# Fitting a minibinder to a YkgJ family protein

Our starting design is a 90-residue minibinder that lays its third helix across a YkgJ family cysteine cluster protein from a marine sediment metagenome.

Target: MRKDQMIKKKNYLNLKICKGCGGACCKRMPGECFPEDFEKPLLENLIEAFKSGNWAIDWWEGDPRRNKDKLEEAYYIRPRIKGVNRLFDPSWGGECIFLKKEGCVLPPEKRPISCRLLEPKPKGIDCTNHNGTGKRGAALAWLPFTKVILEASRRIENENE

Starting design: GMTVVDFVKEVLRDAGLSEEEINEISDDDYKEAYYAYYLAKFLAIIKGISFEEALDKVEKKYKKNPAITEDVLRVFAVLREQMPPNQGFR

Along that helix, binder Y35, Y38, F42 and I46 meet a target surface running from W92 and F88, past W59 and E61, to L150 and E157. The binder's C-terminal loop reaches target E61 and E72.

All structures and binding changes here are computed, not measured. Each step mutates the reference, the best design so far. Mutated positions belong to the binder, and their contact partners to the target.

## 1. Positions 35 and 89

Y35 lies against target R86, F88 and P90, hydrogen-bonding to F88's backbone; F89's backbone bonds to E61. What do Y to Q at position 35 and F to L at position 89 do to binding?

Prediction: Binding weakens. The pose shifts, Q35 bonds to R86 and P90, and L89 has no steady partner. Polar bonds may not replace a broad aromatic contact.

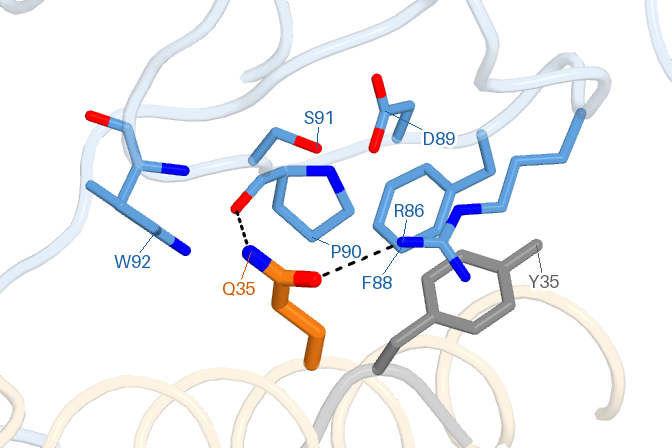
Y to Q at position 35 near target R86, F88 and P90, with the old side chain gray, the new orange and target residues blue. In every panel, a dashed line is a polar contact in that particular model; some don't hold up in repeat predictions, and the text doesn't count them.

## 2. Positions 39 and 90

L39 grazes target F88, and R90 grazes E61. Would L to M at position 39 with R to L at position 90 be preferred?

Prediction: No, the reference binds better. M39 rests on F88, but L90 loses touch. Removing a positive charge near E61 may be the cost.

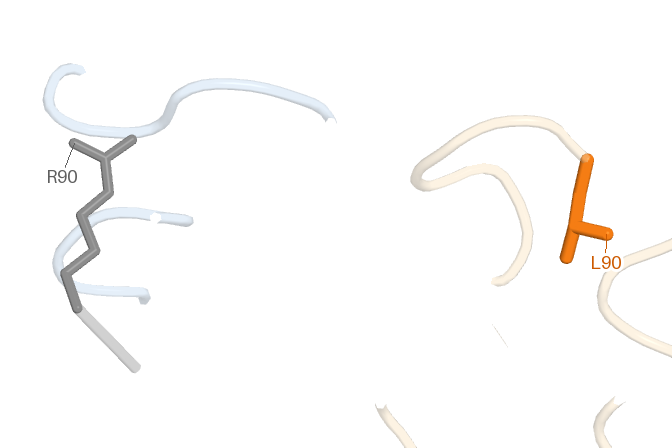
R to L at position 90, old binder overlaid on the new pose, with no target residue close enough to draw.

## 3. Positions 42 and 88

F42 nestles among target W59, Y75, F88 and S153; G88's backbone bonds to E61. True or false: F to I at position 42 with G to A at position 88 changes binding very little.

Prediction: False; binding deteriorates sharply, and no reliable pose emerges. Isoleucine may underfill the aromatic pocket, or alanine may strain the loop.

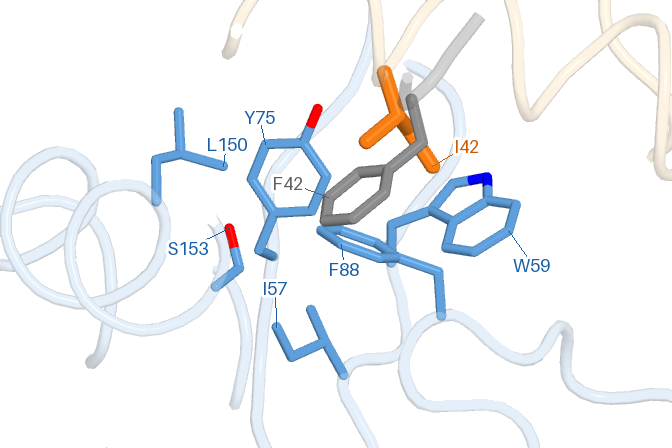
F to I at position 42 among target W59, Y75, F88 and S153.

## 4. Positions 34 and 38

Y34 touches target W92; Y38 lies against W59 and hydrogen-bonds to E61. Would Y to I at position 34 with Y to K at position 38 alter binding?

Prediction: Yes, it strengthens, giving a new reference. I34 keeps W92, while K38 runs along W59 and F88 and forms salt bridges with E61 and E73. Lysine's greasy stem and charged tip plausibly suit aromatics bordered by acids.

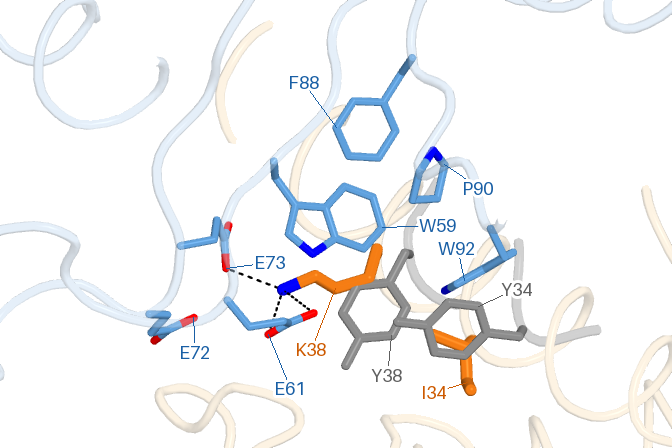
Y to K at position 38 and Y to I at position 34, near target W59, E61, E73 and W92.

## 5. Positions 34, 86 and 87

I34 touches target W92, while N86 and Q87 skim E72. What follows from I to Y at position 34, N to V at position 86 and Q to K at position 87?

Prediction: Binding strengthens, and all three carry forward. The restored Y34 now hydrogen-bonds to E61, V86 leans on E72, and K87 has no steady partner. Binder K41 gains a salt bridge to E73. That tyrosine can return suggests K38 drove the previous gain.

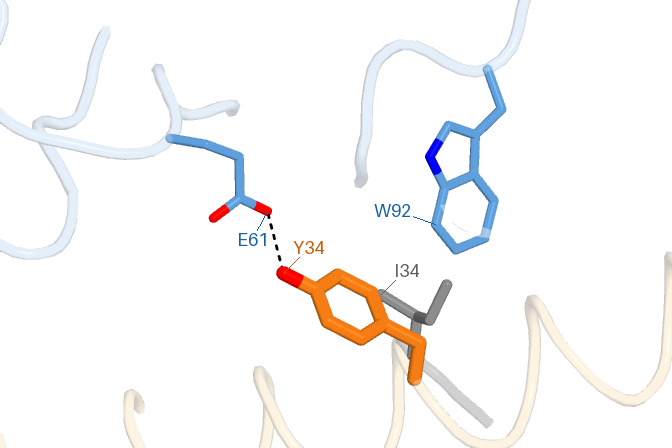
I to Y at position 34 beside target E61 and W92.

## 6. Positions 42 and 46

F42 contacts target Y75, F88, L150 and S153; I46 contacts L150, S153, R154 and E157. Would F to I at position 42 with I to F at position 46 be preferred?

Prediction: No, the reference binds far better. The variant cannot be placed with confidence. A ring one turn along apparently cannot substitute for F42.

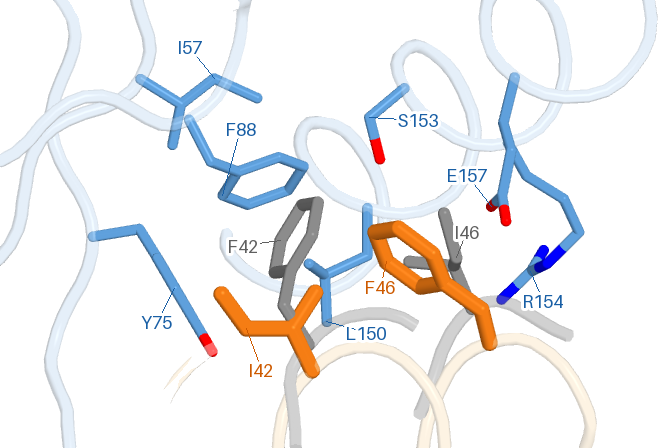
I to F at position 46 and F to I at position 42, near target Y75, F88, L150 and R154.

## 7. Positions 43 and 87

L43 touches target E157, and K87 has no steady partner. True or false: L to Y at position 43 with K to E at position 87 changes binding very little.

Prediction: True, so the reference stays. Y43 only brushes E157 and E87 remains unengaged, which probably explains why even a charge reversal is tolerated.

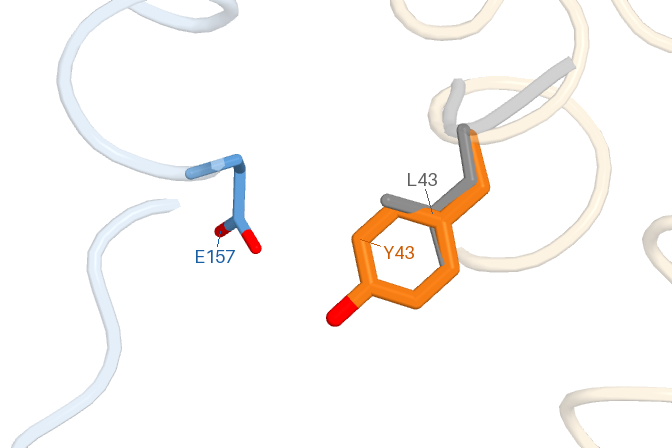
L to Y at position 43 beside target E157.

## 8. Positions 38 and 42

K38 bridges target E61 and E73, and F42 occupies its pocket. Would K to I at position 38 with F to D at position 42 alter binding?

Prediction: Yes, it is far weaker, with no dependable pose. Isoleucine cannot form salt bridges, and burying aspartate in a largely nonpolar pocket is probably costly.

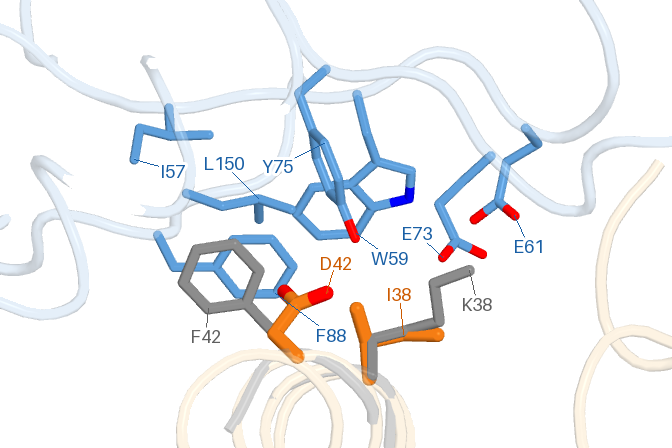
F to D at position 42 and K to I at position 38, overlaid on the earlier pose near target W59, E61, E73 and Y75.

## 9. Positions 35, 39 and 42

Y35, L39 and F42 all touch target F88. How does binding respond to Y to M at position 35, L to E at position 39 and F to R at position 42?

Prediction: It falls steeply. M35 contacts W59, P90 and W92 but leaves F88, and E39 disengages. R42 bridges to E73 but gives up L150 and S153. The new charge pairing seems poor compensation for lost packing.

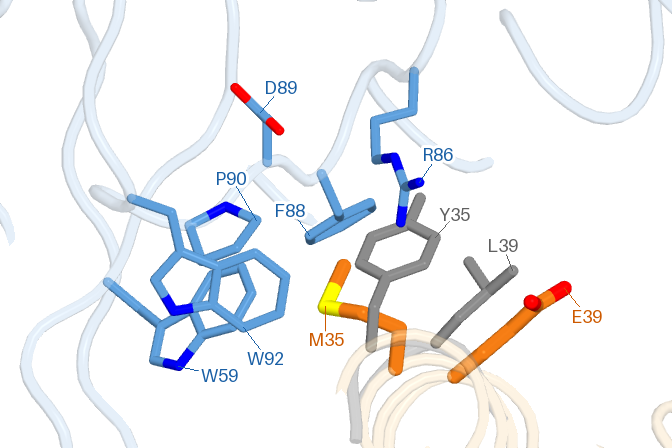
Y to M at position 35 and L to E at position 39, near target W59, F88, P90 and W92.

## 10. Positions 39 and 42

L39 rests on target F88, while F42 also reaches Y75, L150 and S153. Would L to M at position 39 with F to Y at position 42 be preferred?

Prediction: No, the reference binds far better. M39 keeps F88; Y42 keeps F88 and S153 but loses Y75 and L150. The pocket may have no room for a hydroxyl.

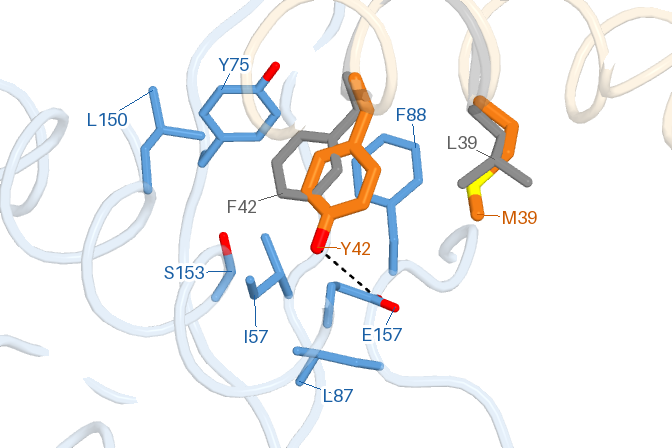
F to Y at position 42 and L to M at position 39, near target Y75, F88, L150 and S153.

## 11. Positions 57, 85 and 87

Binder K57, P85 and K87 all lack steady partners. True or false: K to R at position 57, P to E at position 85 and K to Q at position 87 together change binding very little.

Prediction: True, and none is kept. R57 and E85 stay clear of the target. Q87 meets E72, apparently too modest a contact to matter.

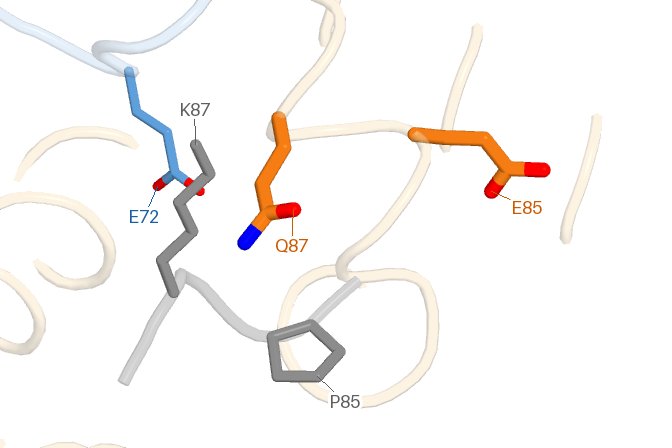
K to Q at position 87 and P to E at position 85 near target E72, old binder overlaid on the new pose.

## 12. Positions 86 and 87

V86 leans on target E72, beside the unengaged K87. Would V to P at position 86 with K to M at position 87 alter binding?

Prediction: Yes, it strengthens, and this becomes the reference. P86 only skims E72, but M87 lies along K70, L71 and E72, with a backbone hydrogen bond to E72. Methionine may supply nonpolar contact while proline steadies the loop; their contributions cannot be separated.

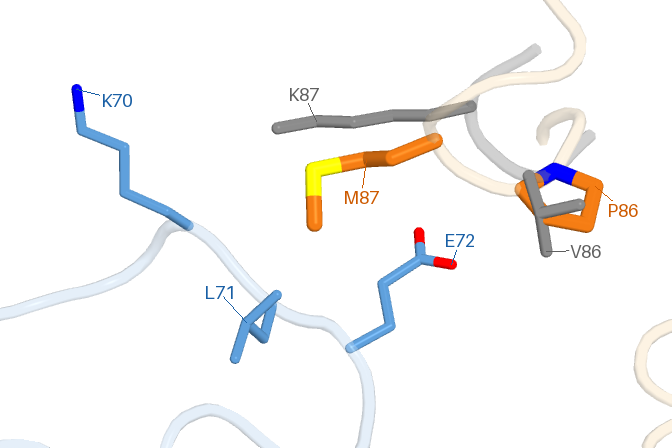
K to M at position 87 and V to P at position 86, beside target K70, L71 and E72.

## 13. Positions 46 and 47

I46 sits on the target helix from L150 to E157; K47 bridges E157 and E161. What is the impact of I to N at position 46 with K to R at position 47?

Prediction: Binding drops sharply. N46 hydrogen-bonds to S153 and R154, and R47 bridges only E157. The new bonds probably cannot repay the lost hydrophobic cover and salt bridge.

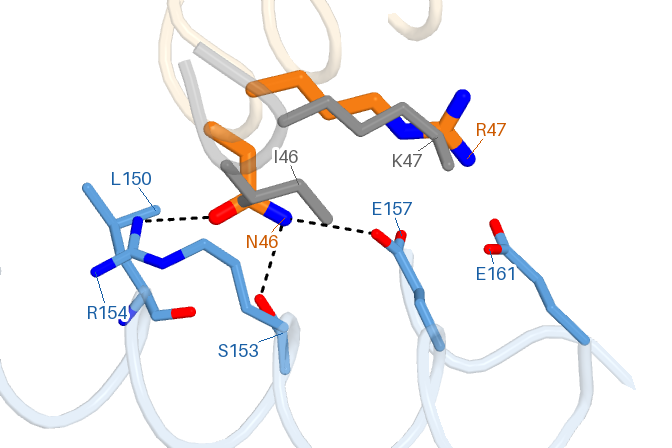
I to N at position 46 and K to R at position 47, near target S153, R154, E157 and E161.

## 14. Positions 31 and 43

K31 lies against target W92, and L43 now just brushes E157. Would K to Y at position 31 with L to A at position 43 be preferred?

Prediction: No, the reference binds better. Y31 keeps W92 and A43 loses contact. Salt bridges from binder E32 to R86 and K47 to E161 vanish, perhaps because the helix settles differently.

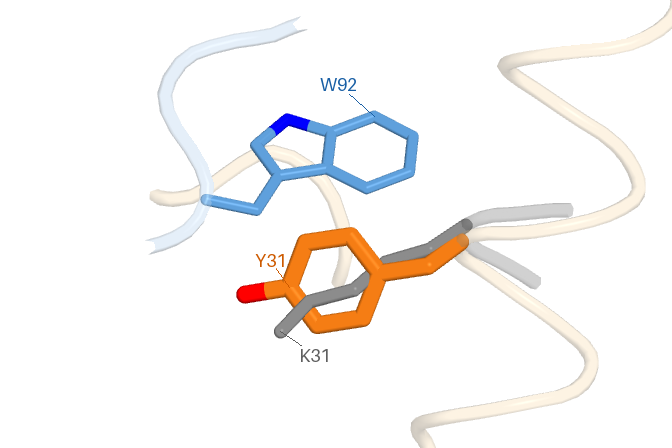
K to Y at position 31 beside target W92.

## 15. Positions 32 and 46

E32 bridges target R86, and I46 covers L150, S153, R154 and E157. True or false: E to H at position 32 with I to L at position 46 changes binding very little.

Prediction: False; binding deteriorates. H32 abandons R86 and grazes W92, while L46 keeps isoleucine's partners. The lost salt bridge is a plausible cause, though leucine's shape may contribute.

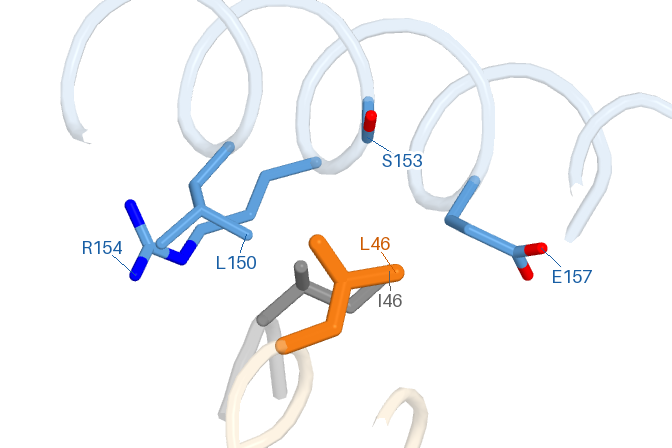
I to L at position 46 against target L150, S153, R154 and E157.

## 16. Positions 38 and 42

K38 pairs with target E61 and E73, and F42's pocket now includes I57. Would K to S at position 38 with F to D at position 42 alter binding?

Prediction: Yes, it is much weaker, and the placement is uncertain. Serine is short and uncharged, and aspartate again seems ill suited to the pocket.

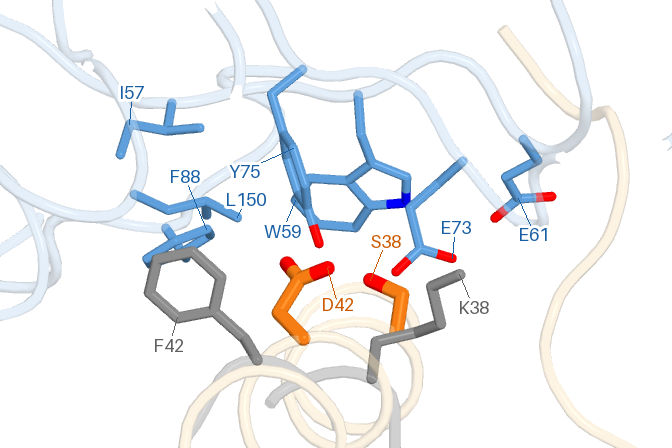
F to D at position 42 and K to S at position 38, near target I57, E61, E73 and Y75.

## 17. Positions 42 and 47

F42 spans target I57, Y75, F88, L150 and S153; K47 bridges E157 and E161. What do F to M at position 42 and K to Y at position 47 do to binding?

Prediction: It weakens greatly. M42 touches W59, Y75 and F88 but leaves I57, L150 and S153. Y47 meets R154 and E157 without salt bridges. Both shape and charge pairing probably suffer.

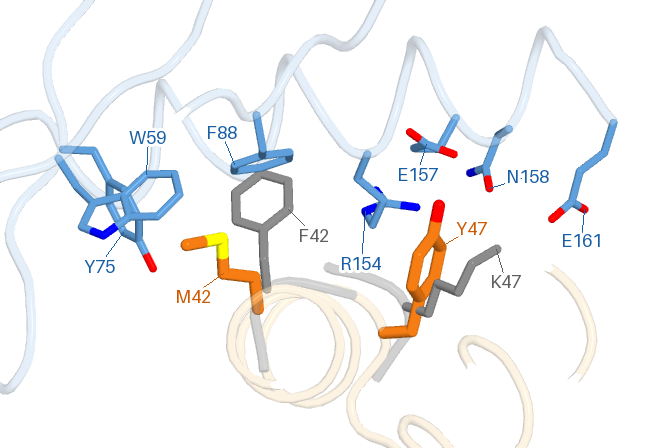
F to M at position 42 and K to Y at position 47, near target Y75, F88, R154 and E157.

## What this target wants

The best design comes from step 12, with a confidently modelled interface and far better predicted binding than the start. Its net mutations are Y to K at position 38, N to P at position 86 and Q to M at position 87.

Final design: GMTVVDFVKEVLRDAGLSEEEINEISDDDYKEAYYAYKLAKFLAIIKGISFEEALDKVEKKYKKNPAITEDVLRVFAVLREQMPPPMGFR

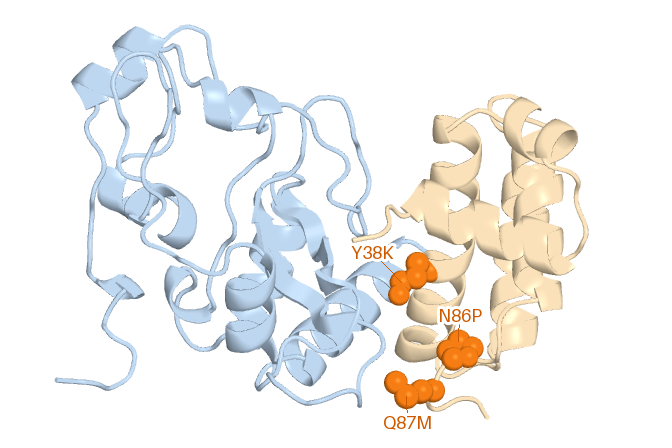
The final complex, target pale blue and binder pale orange, with side chains that differ from the start as orange spheres.

The predictions favor a helix anchored by phenylalanine at position 42. Every variant replacing it fares far worse, although each also carries another mutation. Around it, they favor Y35 against target F88 and P90, Y34 bonding to E61, and nonpolar L39, I45 and I46 covering F88 and L150.

They also favor complementary charges: binder K38 and K41 at the target's acidic E61, E72 and E73 patch, K47 at E157 and E161, and E32 at R86. In the loop, they favor P86 with M87 along target K70 to E72.

The modelled results argue against polar side chains at positions 42 and 46, removing the ring at position 35, and trading away those salt bridges.